Substitutions in an antibody Fv modelled against CheW

The target was the chemotaxis protein CheW from Alphaproteobacteria, with the sequence: MNTDSEQVFNEYVTAMVGGQLFGLPIRRVQDVFLPDRLTKVPLASPEIGGLINLRGRIVTLVDLAYRLGLSRRSETSMAIGVELAGESYGLLIDSVGEVMNLDAAALERNPINLDPRLAAVSSGIYRLEEQLLLVLDVDRVLAIDTSAAAA

The starting Fv, numbered sequentially along each chain, was: VH: EVQLVESGGGLVQPGGSLRLSCAASGFTFSKYEMNWVRQAPGKGLEWVSYINTKSTNIYYADSVKGRFTISRDNAKNSLYLQMNSLRAEDTAVYYCARAKRYTNDAGVSYSLDYWGQGTLVTVSS VL: DIVMTQSPLSLPVTPGEPASISCRSSQSLDGSDGRILLDWYLQKPGQSPQLLIYLASNRASGVPDRFSGSGSGTDFTLKISRVEAEDVGVYYCMQTFYIDTFGQGTRLEIK

Predicted starting complex, target first:
């Protein structure tokens, strides 16, 4: 009996935010770093953690736990560097996990009972032995009201 | 050749129940998500329900939620739709449809690439 | 629910001439990676529906070159470059973004 699908693997950088495991497609990840010399942005949206100058590049830090209504689990934050529309962002996370190579056939639509705030930024899930891995939709996470920032 | 054959349709009174079956052949049934789609006489298509390969992710149209139950038996290559509390507006031809996956690292989508011939359900006093 | 609206609902066409069918969604169907989560289906008289176009613009296996799909966001178009008698039927768009929904259908007829 023939099948129409071939085995394909997807590669993810994994991260913990507020006790939830996320996977970011590795093609969307530019860097993983510890932010330093943070510049606060007065009157910025609460989810903006500040600015950092990374070797001449201005990187906007996004408080991912705040964005998702989760509580931070770490006193120090790491950041995952991503890019959208030519702009550099750092997604603040509690910790970075292993890079995982997951079977594309195992990717599912979000479960119907997923927390709505997580469902808004999840583009699918993997069922691991002890937890769900939520595939983070970087574009949806970064859909921040830019009119507030332009002032 | 991919084949999907629905059965179990018929005439039933309002408030009654029917169980539809869909027998699959010509492909590895357990590797495909499955759907029910219905079409009332003279009307358009209405998606009814979805079930993934391991029955861990199931969706229903609002119009049938709480009354219909989708299930599958991968060992028997069969898809089912248990329909309870039937109403006149449930009168339709019911199609079994196979989902073709289109997956990348950012998500998954599905298209209904093969359909059965349908089975008629008539709900009438 | 995402509402799908098709126009026209009835489309009489002279054989050999082009045809165009519109589909509009109540919200964007752009997916998480720029994919466009919109299918087109054809139901010929007396037959089950068949997949025609997937992901807005890709022809399903066995679908002739005269069929093409386009659009993004909320506006989508199915075009037939040169209508043939076998193209008669009802054309449905379907969004696959969330809780799949169909448009009401466009009946293509030879005049």

All structures and outcomes below were computational predictions of the interface, not laboratory measurements.

The first variant combined VH Tyr59Thr + Ala106Gln with VL Ser32Gln + Asp100Tyr. VH Tyr59 had hydrogen-bonded to the backbone of CheW Asn110, and VH Ala106 through its own backbone to CheW Ser123. VL Ser32 had grazed the target, while VL Asp100 formed a salt bridge with CheW Arg109. Computed binding went down sharply. No reliable complex emerged, and the starting design remained the parent sequence. Losing the charge pair may have contributed, but the substitutions could not be separated.

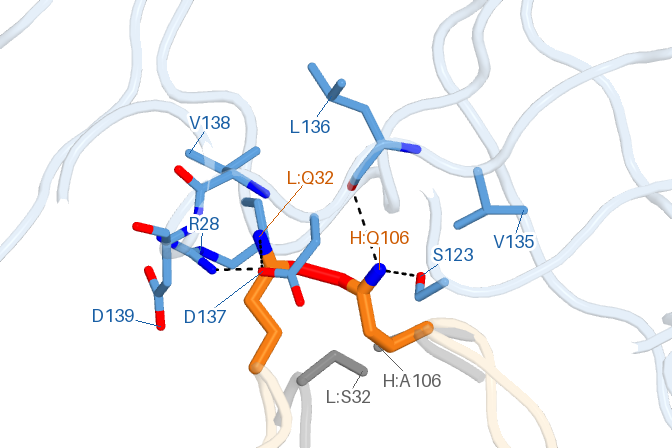
VH Ala106Gln and VL Ser32Gln near CheW Ser123, Asp137 and Asp139, with old side chains gray, new ones orange and target residues blue. These views use one predicted model apiece and draw its polar contacts as dashes; the description keeps to bonds found in a majority of the models.

VH Gly26Tyr + VL Asp100Glu changed a CDR-H1 residue with no stable target contact and the CDR-L3 partner of CheW Arg109. The modelled interface improved, and this variant became the parent sequence. VH Tyr26 made no lasting contact, while VL Glu100 kept the salt bridge. VH Asn57 now packed against CheW Arg109 and VH Arg101 bonded to the backbone of CheW Ala105, although VH Val108 lost CheW Leu107. Glutamate's extra methylene may have positioned the charge more comfortably.

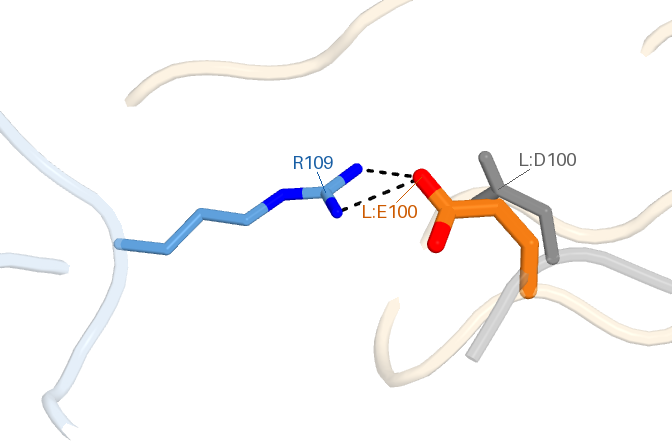
VL Asp100Glu beside CheW Arg109.

Next came VH Tyr59Leu + Tyr110Phe with VL Ser32Gly + Tyr54Pro. VH Tyr59 had rested on CheW Arg109 and Ile112 while bonding to the Asn110 backbone, and VH Tyr110 also lay against that arginine. VL Ser32 had contacted CheW Asp139, and framework VL Tyr54 had no regular partner. The combination was expected to enhance affinity, and all four were carried forward. VH Leu59 and Phe110 retained the packing, while VL Gly32 only skimmed the target. New contacts joined VH Asn57, Lys65 and Val108 to CheW Glu108, Ile112 and Leu107, respectively. Nonpolar contact seemed sufficient at VH 59, though no single substitution could be credited.

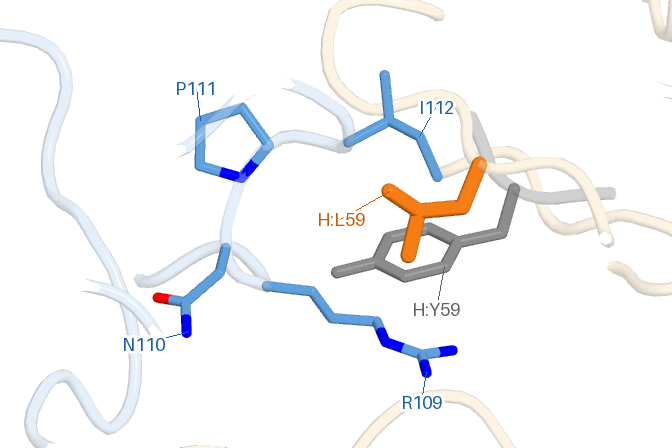
VH Tyr59Leu beside CheW Arg109, Asn110, Pro111 and Ile112.

VL Phe97Trp enlarged a CDR-L3 ring that lay against CheW Arg140. Computed binding was essentially unchanged, and the parent sequence was kept. Tryptophan met the same arginine and found no further partner, suggesting that extra aromatic surface had little to offer here.

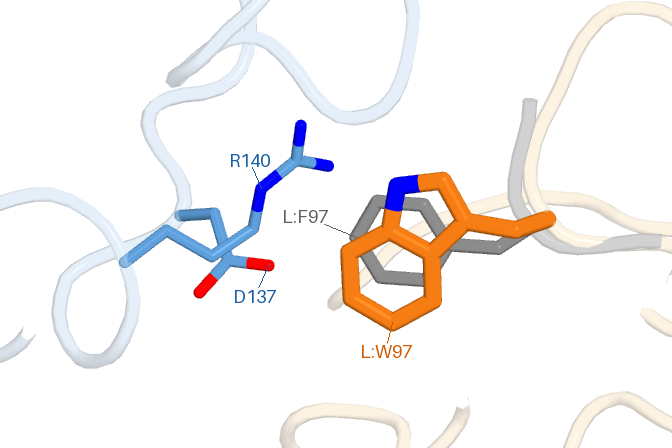
VL Phe97Trp near CheW Asp137 and Arg140.

Another variant carried VH Asn57Leu + Leu59Tyr + Arg101Ser and VL Ile99Val. VH Asn57 had packed against CheW Glu108 and Arg109 and bonded to the latter's backbone, beside VH Leu59 on CheW Arg109 and Ile112. VH Arg101 had bonded to the backbone of CheW Ala104, Ala105 and Leu107, whereas VL Ile99 only brushed CheW Arg109. The modelled interface deteriorated severely, leaving no credible pose, and the variant was dropped. Tyrosine had already been accommodated at VH 59, so likelier causes were leucine's inability to form side-chain hydrogen bonds and serine's short reach.

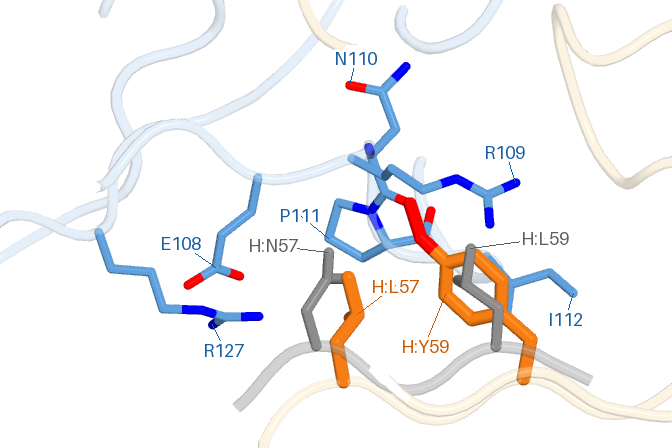
VH Asn57Leu + Leu59Tyr beside CheW Glu108, Arg109, Asn110 and Ile112.

VH Asn104Val was then combined with VL Phe97Tyr + Tyr98Gln + Glu100Pro. The backbone of VH Asn104 had bonded to CheW Asn10, VL Phe97 lay on CheW Arg140, VL Tyr98 had no steady partner, and VL Glu100 paired with CheW Arg109. This set was expected to hurt considerably and was not retained. The Fv shifted, and VH Val104 and VL Pro100 held no stable contacts. VL Tyr97 gained a hydrogen bond to CheW Arg140, and the backbones of VL Gln98 and VH Val108 bonded to CheW Arg109. These apparently could not offset the missing salt bridge and lost packing on CheW Asn10, Leu107 and Ile112.

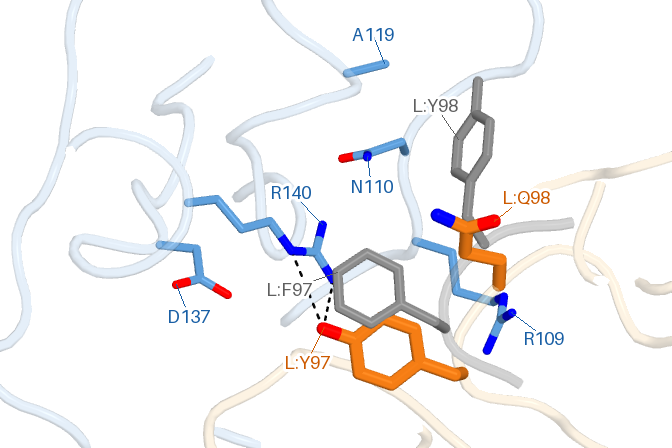
VL Phe97Tyr + Tyr98Gln near CheW Arg109, Asn110 and Arg140.

In VH Ile58Ala + Asp105Glu, the isoleucine had only grazed CheW Ile112. The aspartate, in CDR-H3, had nestled against CheW Asn10, Pro25 and Arg27, with a salt bridge to that arginine and a backbone hydrogen bond to CheW Tyr12. Computed binding fell steeply, so the parent sequence stood. VH Glu105 kept both polar interactions but no longer packed on CheW Arg27. VH Asn104 lost its bond to CheW Asn10, and VH Asn57 its packing on CheW Glu108 and Arg109. The longer acid may have displaced its loop, or the alanine may have loosened CDR-H2.

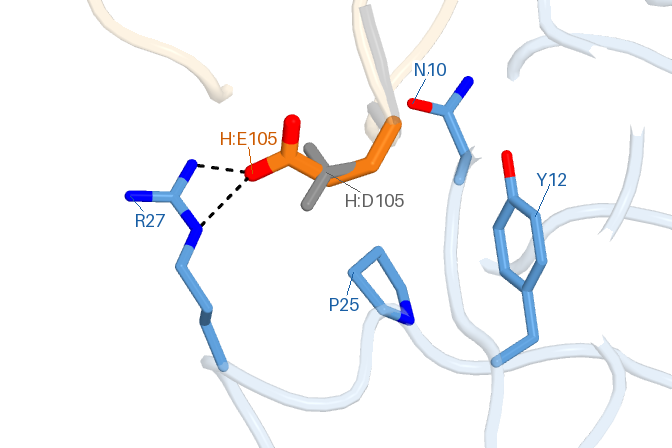
VH Asp105Glu among CheW Asn10, Tyr12, Pro25 and Arg27.

VL Phe97Gly removed the ring that rested on CheW Arg140. The substitution was expected neither to help nor to hurt appreciably, and it was not adopted. Glycine made no stable contact. Together with the tryptophan result, this suggested that the packing on CheW Arg140 contributed little.

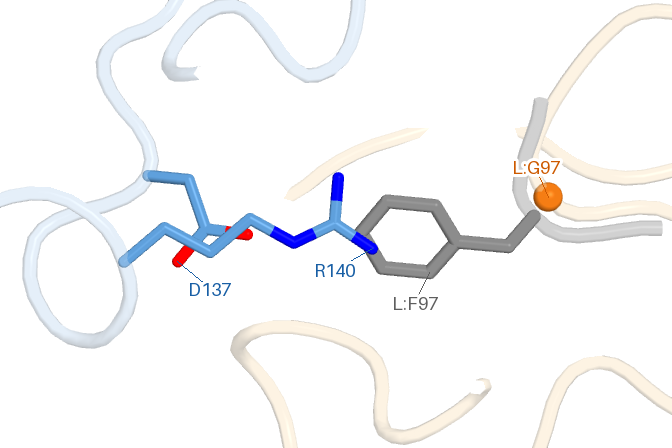
VL Phe97Gly near CheW Asp137 and Arg140.

VH Tyr50Asp placed an acid where a CDR-H2 ring had packed against CheW Arg109. The change was expected to reduce affinity and was discarded. The aspartate did form a salt bridge with the arginine, but VH Asn57 lost its packing on CheW Glu108 and Arg109, and VH Thr103 left CheW Ala104. Because the arginine already had an acidic partner in VL Glu100, a supporting ring was probably worth more than another charge.

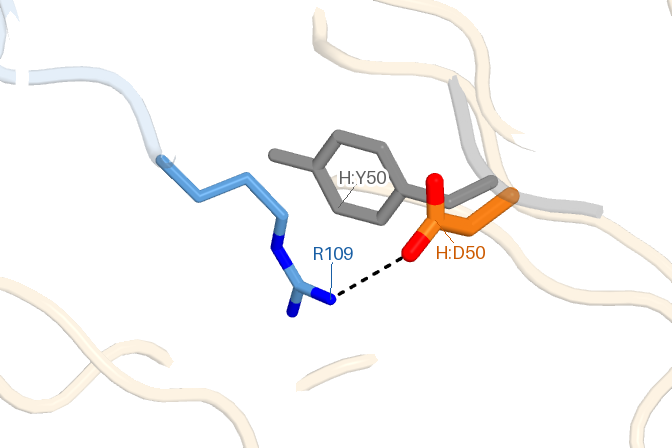
VH Tyr50Asp beside CheW Arg109.

VH Tyr50Thr + Asp105Gly shortened the same tyrosine together with the aspartate that engaged CheW Asn10, Tyr12, Pro25 and Arg27. A large deterioration of the modelled interface followed, and the parent sequence was unchanged. No dependable pose was found, plausibly because two separate patches lost side-chain support at once.

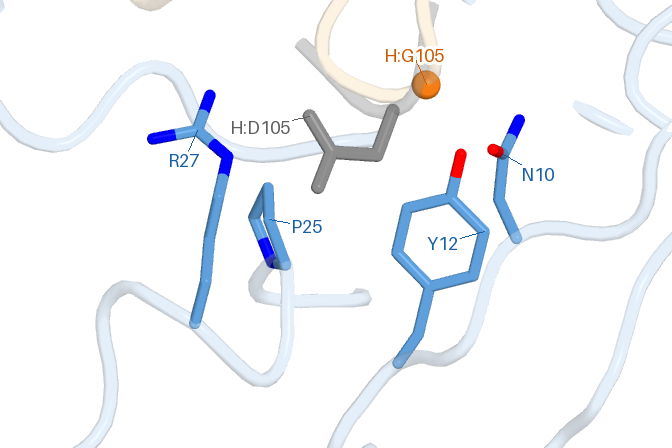
VH Asp105Gly near CheW Asn10, Tyr12, Pro25 and Arg27.

The next variant joined VH Asn57Tyr + Leu59Asp + Gly107Leu to VL Glu100Trp. VH Asn57, VH Leu59 and VL Glu100 had all engaged CheW Arg109, while VH Gly107 lay in light contact with CheW Leu107 and Ser123. Computed binding dropped markedly, and the variant was set aside. The model could not place it with confidence. Added bulk, an acid beside hydrophobic CheW Ile112 and removal of the salt bridge were all possible causes.

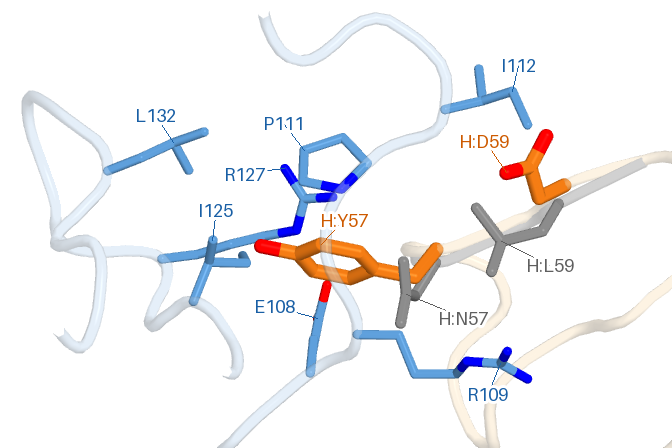
VH Asn57Tyr + Leu59Asp, overlaid on the parent pose, near CheW Glu108, Arg109 and Ile112.

VL Gly32Ser restored the original CDR-L1 residue where glycine had skimmed CheW Arg27, Arg28, Asp137 and Asp139. Computed binding went up, making this the new parent sequence. Serine only brushed CheW Asp137, and VH Thr103 lost its packing on CheW Leu107, so the contacts did not explain the gain. Serine may have made the loop less flexible. The earlier four-way improvement had probably occurred despite the glycine.

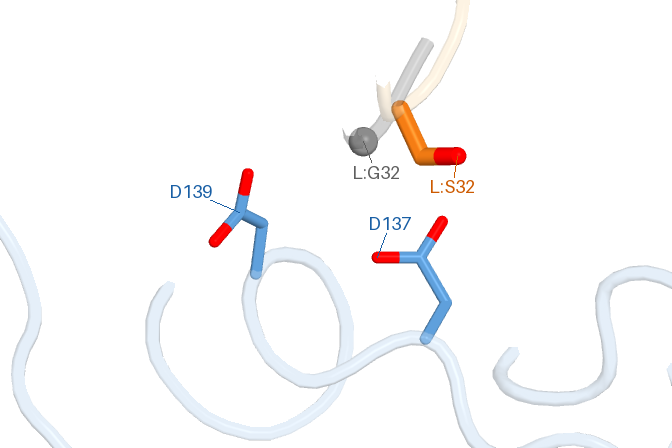
VL Gly32Ser near CheW Asp137 and Asp139.

VH Asn52Gly + Arg101His + Gly107Ala was tested with VL Ser28Thr. VH Asn52 had hydrogen-bonded to CheW Glu108, and VH Arg101 to the backbone of CheW Ala104, Ala105 and Leu107. VH Gly107 had marginal contacts, and VL Ser28 no stable ones. The variant was expected to reduce affinity greatly and was rejected. No convincing complex was available to inspect, but glycine could not replace the amide's bond, and histidine probably lacked arginine's reach.

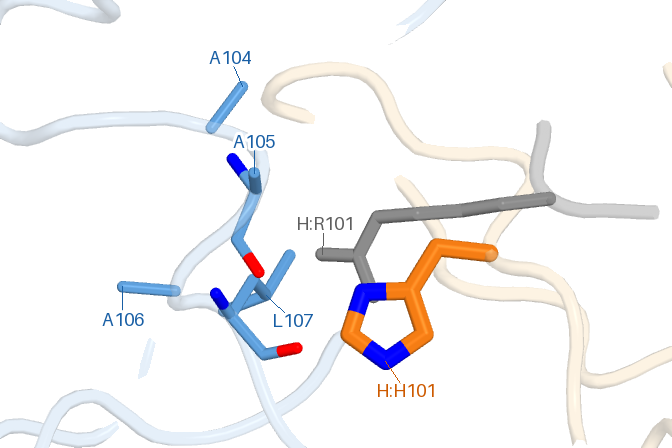
VH Arg101His beside CheW Ala104, Ala105, Ala106 and Leu107.

VH Thr56Ser + Thr103Pro + Asp105Glu + Leu112Ile followed. VH Thr56 had bonded to CheW Glu108 and Arg127 and packed on the latter, VH Thr103 lay on CheW Ala104, VH Asp105 occupied its site by CheW Arg27, and VH Leu112 had no steady contact. The modelled interface deteriorated, and none was kept. VH Ser56 preserved the hydrogen bonds without the packing, VH Pro103 disengaged, and VH Glu105 kept its polar interactions but stopped packing on CheW Tyr12. The lost close fit may have outweighed a new backbone bond from VH Val108 to CheW Arg109.

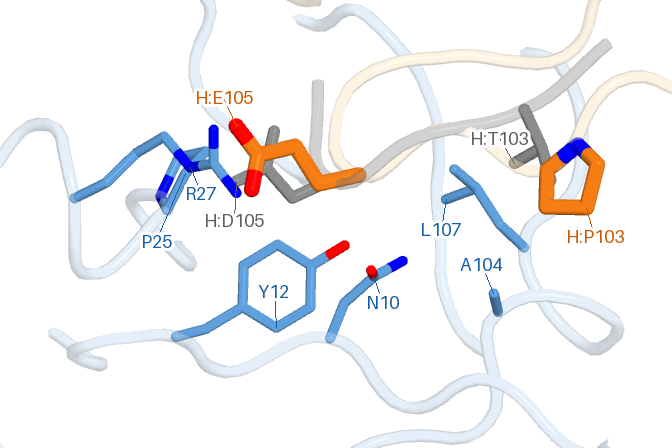
VH Thr103Pro + Asp105Glu near CheW Asn10, Tyr12, Pro25, Arg27 and Ala104.

VL Glu100Asp returned the salt-bridge partner of CheW Arg109 to its starting length. This was expected to hurt, and glutamate was retained. Aspartate still formed the bridge, and VH Leu59 even gained contact with CheW Pro111. Made alone, the reversal supported a contribution from glutamate to the earlier gain, presumably through better geometry.

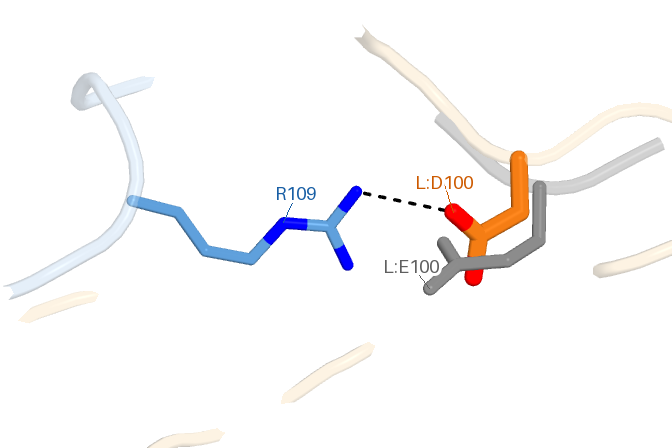
VL Glu100Asp beside CheW Arg109.

VH Leu59Val + Arg101Val + Asp105Glu was paired with VL Ile99Leu. The VH residues had respectively contacted CheW Arg109 and Ile112, the backbone around CheW Ala105, and the patch around CheW Arg27, while VL Ile99 grazed CheW Arg109. Computed binding went far down, and the parent sequence stayed. No trustworthy pose resulted. Valine's inability to replace the hydrogen bonds of VH Arg101 was one likely factor.

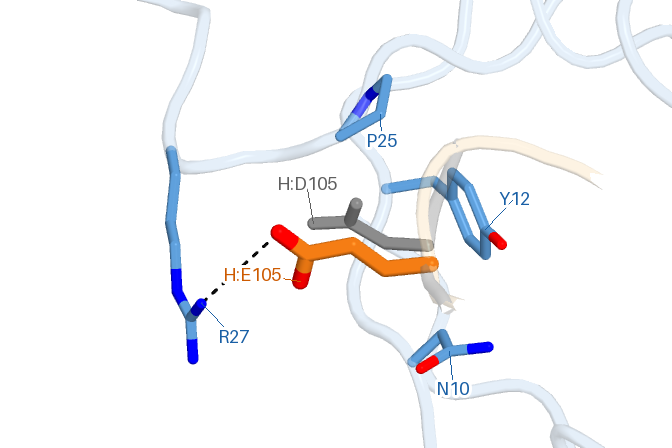
VH Asp105Glu among CheW Asn10, Tyr12, Pro25 and Arg27.

VH Asn57Lys + Asp105Glu altered the amide bonded to the CheW Arg109 backbone and the acid paired with CheW Arg27. The pair was expected to hurt severely and was not carried forward. The complex could not be modelled reliably. Since VH Glu105 had held a pose in some earlier variants, a lysine placed beside the positively charged CheW Arg109 may have added to the damage.

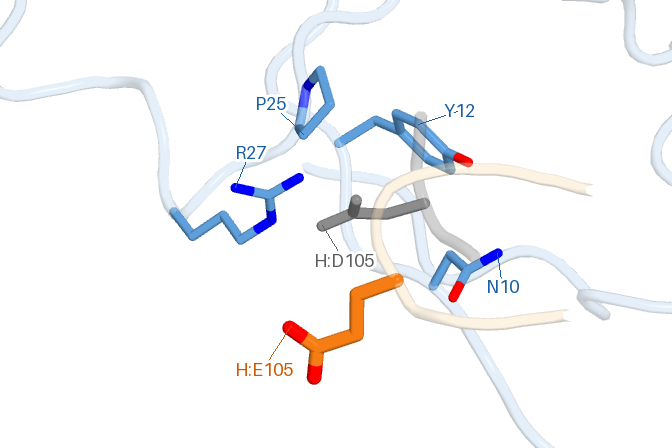
VH Asp105Glu, overlaid on the parent pose, near CheW Asn10, Tyr12, Pro25 and Arg27.

The best design overall carried VH Gly26Tyr + Tyr59Leu + Tyr110Phe and VL Tyr54Pro + Asp100Glu. Its interface was predicted with confidence, and its computed binding far exceeded that of the starting design. Its sequence was: VH: EVQLVESGGGLVQPGGSLRLSCAASYFTFSKYEMNWVRQAPGKGLEWVSYINTKSTNILYADSVKGRFTISRDNAKNSLYLQMNSLRAEDTAVYYCARAKRYTNDAGVSFSLDYWGQGTLVTVSS VL: DIVMTQSPLSLPVTPGEPASISCRSSQSLDGSDGRILLDWYLQKPGQSPQLLIPLASNRASGVPDRFSGSGSGTDFTLKISRVEAEDVGVYYCMQTFYIETFGQGTRLEIK

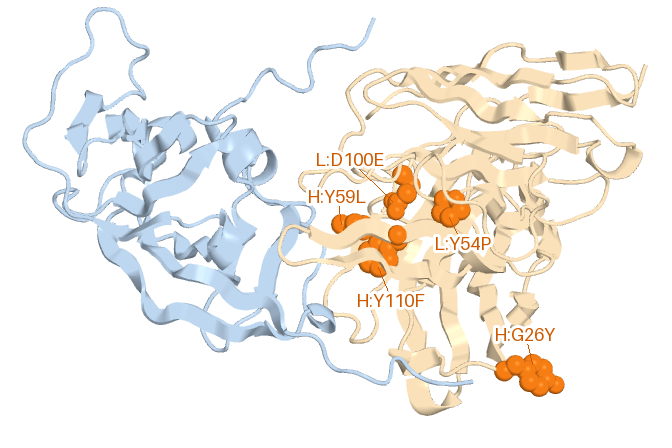
The final complex, with CheW pale blue, the Fv pale orange and side chains differing from the start shown as orange spheres.

The predictions favored a binder that surrounded CheW Arg109 with an acid at VL 100, glutamate in preference to aspartate, and with packing from VH Tyr50, Leu59, Val108 and Phe110. Alongside these, the short polar side chains of VH Asn52, Thr56 and Asn57 bonded to CheW Glu108 and the Arg109 backbone. CDR-H3 supplied a long hydrogen-bond donor, VH Arg101, for the backbone of CheW Ala104, Ala105 and Leu107, and a short acid, VH Asp105, for the patch around CheW Arg27. Every variant that replaced VH Asn57, Arg101 or Asp105 fared worse, although always with other substitutions present.

At the periphery, the models preferred serine to glycine at VL 32 and were indifferent among phenylalanine, tryptophan and glycine at VL 97. They argued against removing the acid at VL 100, trading the ring at VH 50 for a charge, or assuming that an added salt bridge or hydrogen bond would repay the loss of close packing.